# Editing a minibinder against a DUF3604 protein

Our target was a DUF3604 domain-containing protein from Gammaproteobacteria, possibly just one domain of it.

Target sequence: MRLFAGYDYPEEIFERSDFATLAYSQGVPMGGDLSLESSRSPTFLAQASRDAHSAGLQRMQIIRGWVEEGELKEAIFDIACDNGSPDPSTHRCADNGAQIDVTSCEIPSGYGQTQFDVSWTDPDFDPNRRAFYYARVLENPTCRWSTWEANRQGKEVRDGLPLTILERAWSSPIWVKPQ

Starting binder, 76 residues: GLLELFEDEDDFDKAFKLFLLYMLAKEDYEDYLERAEREGETEEERREREEAEREYERAKRALAAFFEEYERRRNQ

Everything I say about structures and binding comes from computational prediction rather than measurement.

## Trial 1: E71D

We began in the binder's second helix with E71D. The original glutamate only grazed R130, in a target loop. My guess from the prediction was that E71D strengthened binding.

The aspartate packed against R130 and formed a salt bridge with it. The charge was unchanged, so the shorter side chain probably just placed it better. This design became the incumbent, the best so far.

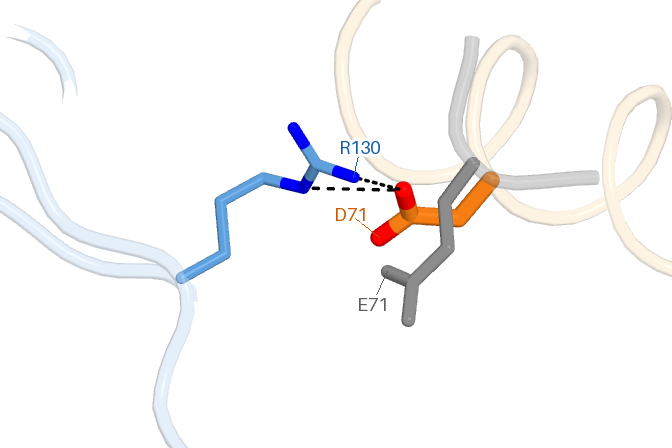
E71D beside target R130, with the old side chain gray, the new one orange and target residues blue. Each close-up shows one of several predicted models, with close polar atoms joined by dashes; the text follows the consensus of the predictions, so the two can differ.

## Trial 2: L3N

L3N changed a leucine in the binder's opening loop that had no lasting contact with the target. Carrying L3N, the modelled complex appeared as stable as the incumbent's.

The asparagine found no partner either, although binder L5 gained contacts with target D33 and K177. Position 3 seemed to contribute little, and the incumbent stayed.

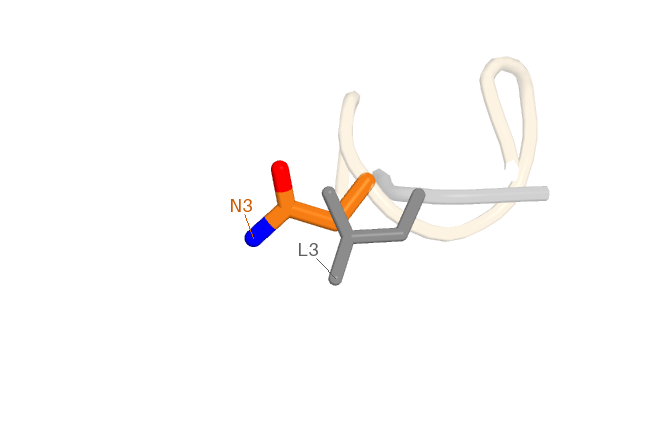
L3N, with no target residue near enough to draw.

## Trial 3: R38M and A64V

Next came R38M, in the first helix, and A64V, in the second. The arginine had brushed target T164, while the alanine nestled against target V67, E71 and L72. Now, when it came to this pair, predicted binding got far worse.

The variant could not be placed on the target with confidence. I suspect the branched valine crowded a space suited to alanine, but neither edit was tried alone. Both were dropped.

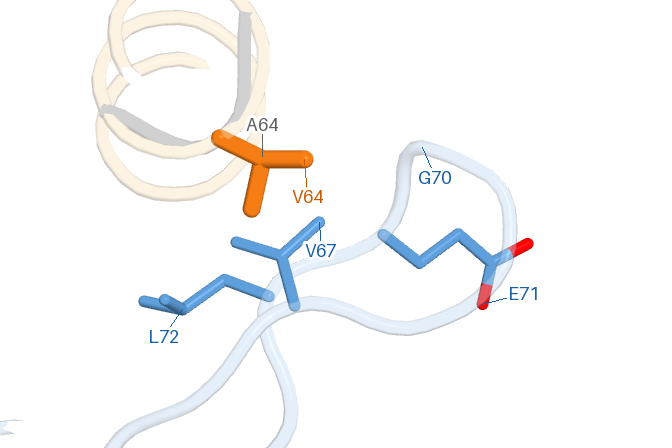
A64V near target V67, G70, E71 and L72, with the variant laid onto the earlier design's pose.

## Trial 4: E68H

The change was E68H, in the second helix, where the glutamate lay against target V67 and hydrogen-bonded to the backbone of target G70. The predicted effect on the binder's hold: far looser.

No reliable arrangement of the complex emerged. A histidine ring plausibly could not reproduce the flexible glutamate's reach to that backbone. E68 stayed.

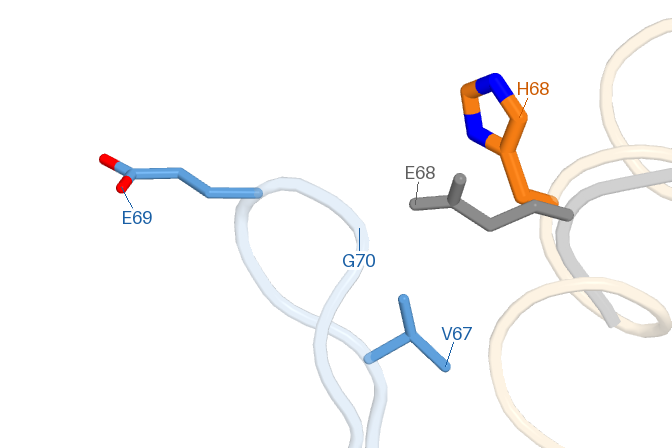
E68H beside target V67, E69 and G70.

## Trial 5: E30Y

E30Y replaced a first-helix glutamate that formed a salt bridge with R136, on a target strand. In the model, E30Y rendered the binder far less potent at binding.

Again the placement was uncertain, so I can only infer the cause. Tyrosine removed the charge that complemented R136 and put a bulky ring in its place. E30 was retained.

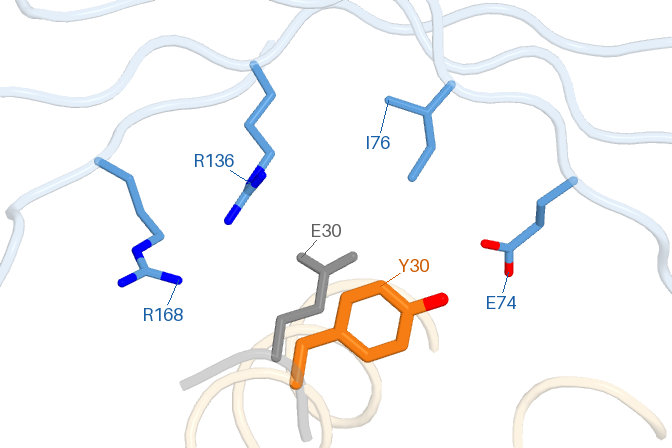
E30Y near target E74, I76, R136 and R168.

## Trial 6: R35A, R38E and R74D

R35A, R38E and R74D each replaced a binder arginine. In the first helix, R35 rested on target P162 near the like charge of target R144, and R38 grazed target T164. In the second, R74 sat near target R130 and K177, both positive too. With the incumbent as the baseline, the trio raised predicted affinity.

A35 just brushed P162, E38 had no steady partner, and D74 formed salt bridges with R130 and K177. Relief of charge repulsion was the likely theme, though I cannot divide the credit. All three were carried forward.

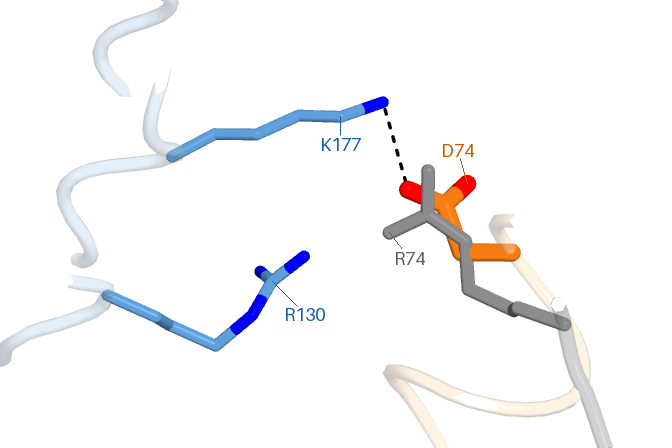
R74D with target R130 and K177.

## Trial 7: L5I and E68D

L5I changed a loop leucine resting on target D33, and E68D shortened the glutamate that reached target V67 and the G70 backbone. My reading of the prediction was that the pair weakened binding.

I5 kept the D33 contact and added a backbone hydrogen bond to it. D68, however, lost its hydrogen bond and only skimmed V67 and G70. Aspartate may have been too short here, although its effect was not isolated. Neither edit was kept.

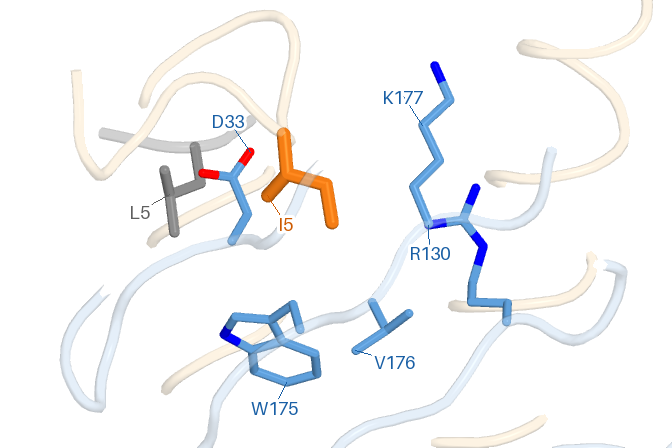
L5I near target D33, R130, W175, V176 and K177, with the old binder laid onto the new pose.

## Trial 8: E34D, Y56H and D71N

Here we had E34D in the first helix, with Y56H and D71N in the second. Binder E34 and D71 had formed salt bridges with target R168 and R130 respectively, and binder Y56 had hydrogen-bonded to target E74. Carrying these edits, the modelled complex appeared less stable than the incumbent's.

D34 paired with both R92 and R168, but H56 lost touch with the target, and N71 held R130 by a hydrogen bond instead of a salt bridge. Binder F19 and Y22 also lost some packing against the target's aromatic residues. Those losses presumably outweighed the gains, and the incumbent stood.

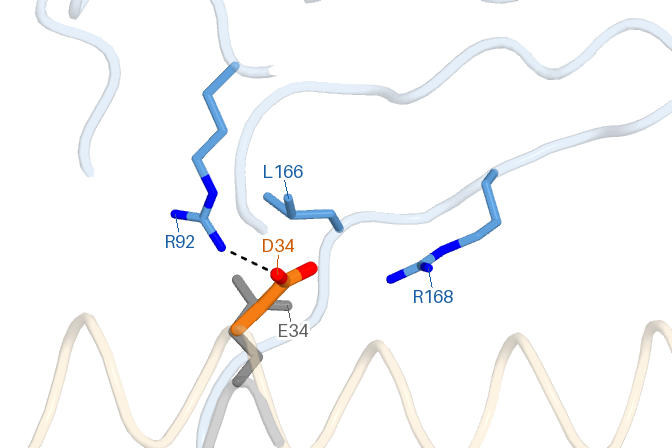
E34D with target R92, L166 and R168.

## Trial 9: L63I and D74N

L63I and D74N both fell in the second helix. The leucine had packed against target L72 and F132, and the aspartate had paired with target R130 and K177. When it came to these edits, predicted binding stayed about where it was.

I63 kept only L72, N74 had no steady partner, and some other hydrophobic packing slipped. The contacts did not explain the lack of a penalty. Perhaps avoiding a positive charge at binder position 74 mattered more than making salt bridges. The incumbent remained.

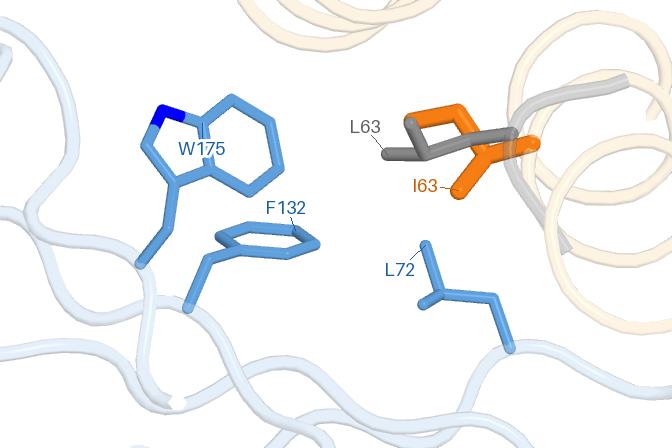
L63I near target L72, F132 and W175.

## Trial 10: K60M

The change was K60M, at a second-helix lysine lying against target L72. The computed effect on the binder's hold: looser.

Methionine lay against L72 too, so the contacts gave no clear explanation. The lysine had paired with target E74 in the starting design, but that bridge was not evident in the incumbent. K60 stayed.

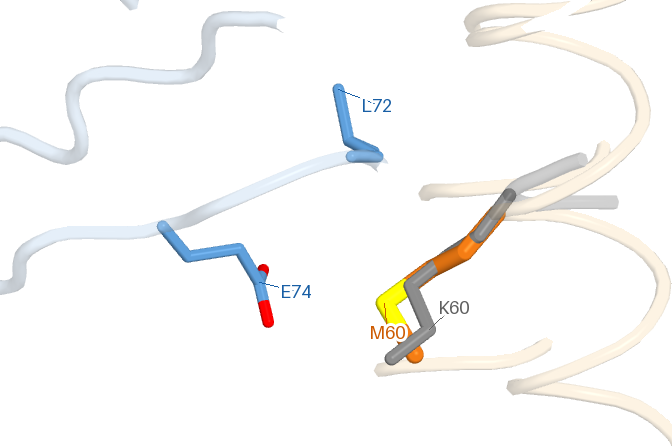
K60M beside target L72 and E74.

## Trial 11: L3F, L5V and E68M

L3F and L5V altered the opening loop, where L3 had no steady partner and L5 touched target D33. E68M replaced the glutamate bonded to the target's G70 backbone. Together they rendered the binder less potent at binding, by prediction.

F3 made a backbone hydrogen bond to D33, while V5 left D33 and only grazed target R130. M68 packed against target V67 and G70 but could not supply the hydrogen bond. Losing that bond fitted the other results at position 68, though the loop edits may have contributed. All were discarded.

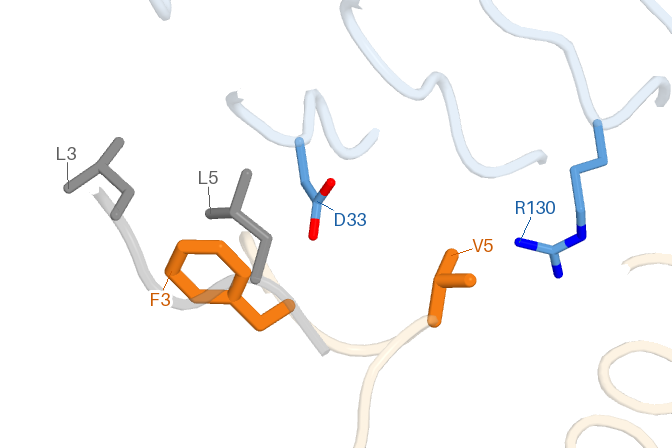
L5V and L3F near target D33 and R130, with the old binder laid onto the new pose.

## Trial 12: E39K, K60R and L63Q

E39K changed a first-helix glutamate that skimmed target L161 and P162. K60R and L63Q changed second-helix residues that both packed on target L72, with the leucine also reaching F132. Taking the incumbent as the baseline, the trio lowered predicted affinity sharply.

The prediction settled on no trustworthy binding position. A polar glutamine against that hydrophobic patch was my main suspect, but the edits were not separated. None was kept.

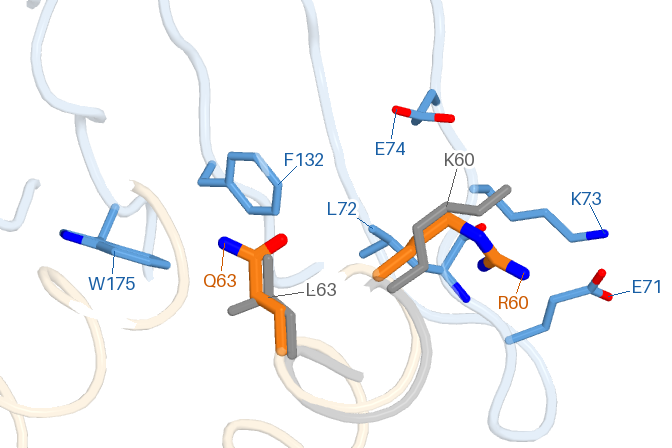
L63Q and K60R near target E71, L72, K73, E74, F132 and W175, with the variant laid onto the earlier design's pose.

## Trial 13: E34R and E39K

E34R and E39K reversed two charges in the first helix. E34 had paired with target R168, and E39 had brushed target L161 and P162. My guess, going by the model, was that the pair left binding essentially unchanged.

R34 gave up the salt bridge and lay against target L166, perhaps in compensation, while K39 grazed target G160. That suggested E39K alone had not caused the previous trial's drop. The incumbent stayed.

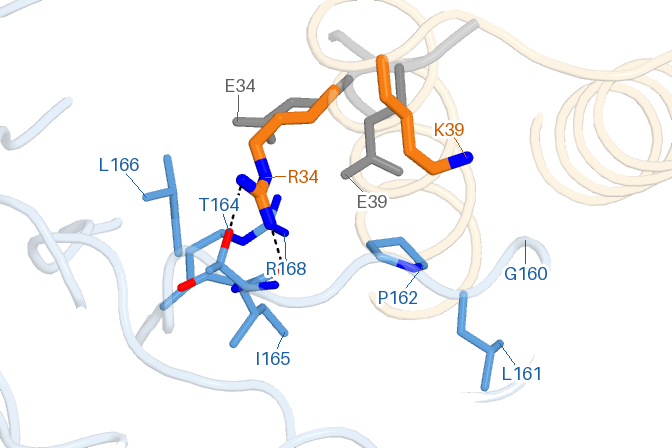
E34R and E39K near target G160, L161, P162, T164, I165, L166 and R168.

## Trial 14: E27N and E39V

E27N and E39V replaced first-helix glutamates with only glancing contacts, E27 with target R168 and W170, and E39 with target L161 and P162. Carrying both, the modelled complex appeared more stable than the incumbent's.

N27 packed against W170, and V39 settled onto the target loop at G160, L161 and P162, although binder D74 lost its bridge to target K177. Compact, uncharged side chains probably suited these largely nonpolar surfaces better. The pair shared the credit and entered the incumbent.

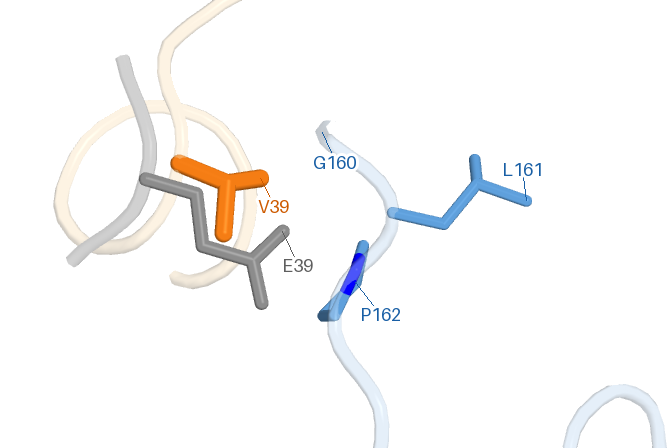
E39V with target G160, L161 and P162.

## Trial 15: F67L and Y70V

F67L and Y70V replaced two aromatic residues in the second helix. The phenylalanine had packed among target V67, R130, F132 and W175, and the tyrosine against R130. Now, when it came to this pair, predicted binding got better.

L67 kept the same partners, V70 only brushed R130, and binder K26 gained a hydrogen bond to target Y134. Smaller side chains may have let the helices seat more comfortably, though the contacts hardly established that. Both edits were carried forward.

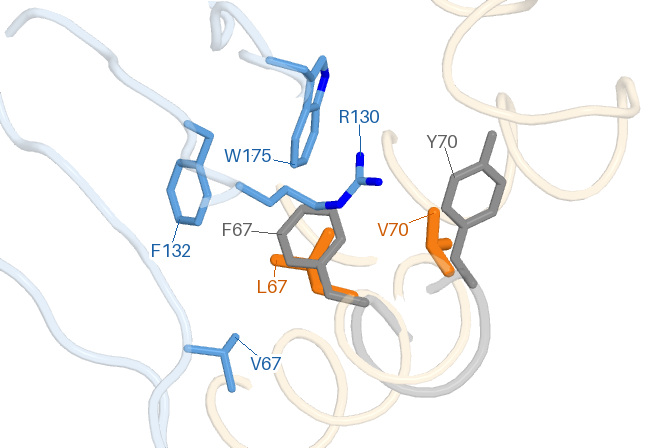
F67L and Y70V with target V67, R130, F132 and W175.

## Trial 16: K17G and K60M

The changes were K17G, at a first-helix lysine with no steady target contact, and K60M, at the lysine against target L72. The predicted effect on the binder's hold: neither tighter nor looser.

G17 made no lasting contact, and M60 still lay on L72. The earlier cost of K60M did not show in this changed background, for reasons the contacts did not reveal. The incumbent stood.

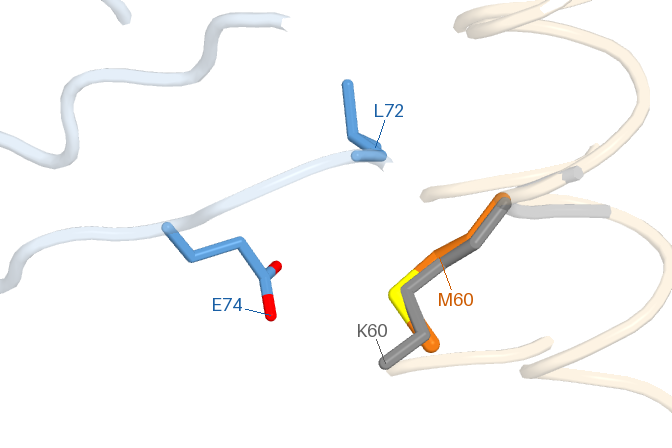
K60M near target L72 and E74.

## Trial 17: E45L and K60M

E45L changed a second-helix glutamate with no regular target partner, and K60M again replaced the lysine on target L72. The pair rendered the binder neither more nor less potent in the model.

L45 stayed clear of the target and M60 kept L72. Elsewhere, gains and losses may have balanced, with binder Y22 taking over from binder K26 in hydrogen-bonding to target Y134. Neither edit was adopted.

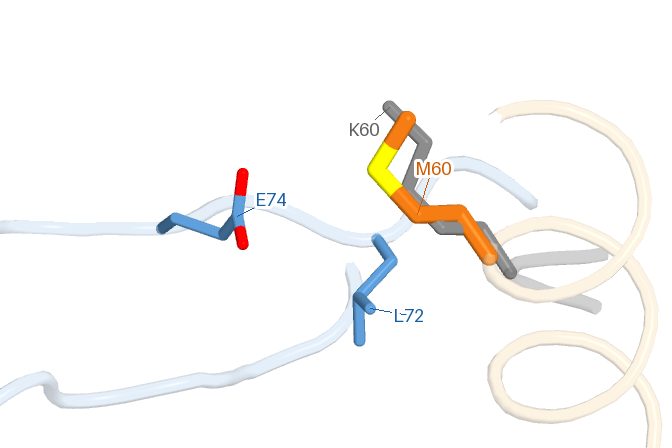
K60M alongside target L72 and E74.

## Trial 18: L24M and D31Q

L24M and D31Q both sat in the first helix. The leucine had no steady target contact in the incumbent, while the aspartate formed a salt bridge with target R144. With the incumbent as the baseline, the pair kept predicted affinity about level.

Neither new residue held onto the target, though binder V70 gained packing against target R130. The R144 bridge therefore looked dispensable here. The incumbent remained.

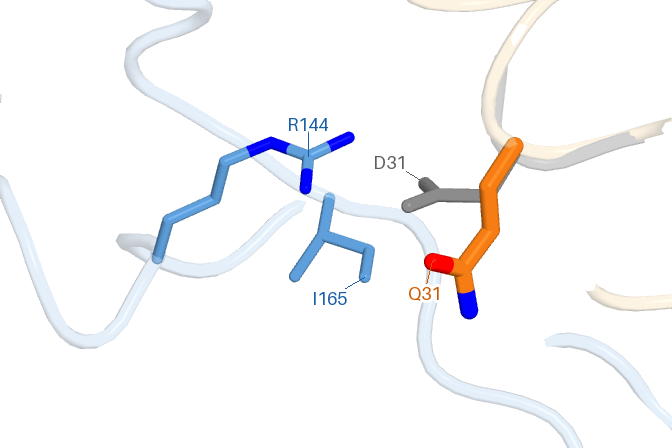
D31Q near target R144 and I165.

## The overall best design

The best design came from trial 15 and carried E27N, R35A, R38E, E39V, F67L, Y70V, E71D and R74D. Its interface was confidently modelled, and its predicted binding was far better than the starting design's.

Final sequence: GLLELFEDEDDFDKAFKLFLLYMLAKNDYEDYLEAAEEVGETEEERREREEAEREYERAKRALAAFLEEVDRRDNQ

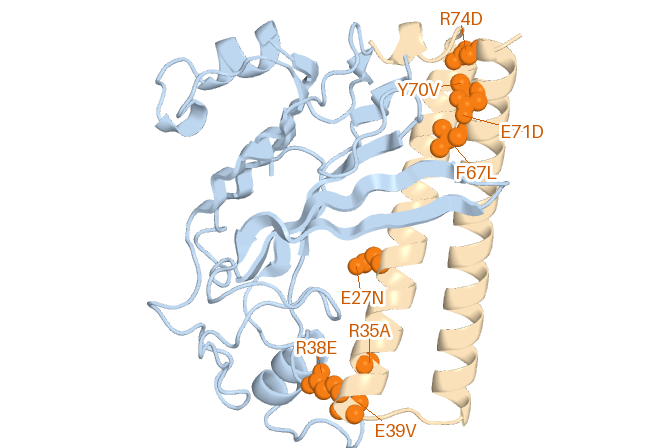
The whole final complex, with the target pale blue, the binder pale orange and side chains that differ from the start as orange spheres.

## What this target wants from a binder

The predictions favored hydrophobic cover for the target's strands. Binder F19, Y22 and M23, never edited, lay across target L72, F132, Y134, W170 and W175. Binder L63, A64 and L67 completed that cover, with leucine sufficient at 67. Compact, uncharged N27 and V39, introduced together, suited target W170 and the loop at P162.

Around this core, the predictions favored glutamate at binder position 30, facing target R136, aspartate at 71, facing target R130, and glutamate at 68, reaching the target's G70 backbone. Binder Y22, K26 and Y56 supplied polar partners for target E74. The salt bridges from binder positions 31, 34 and 74 seemed more negotiable.

The predictions argued against tyrosine at binder position 30 and against every replacement tried at 68. On the weaker evidence of combined edits, they also disfavored extra bulk at 64, a polar side chain at 63, and arginines at 35 and 74, where the binder faced the target's own positive charges.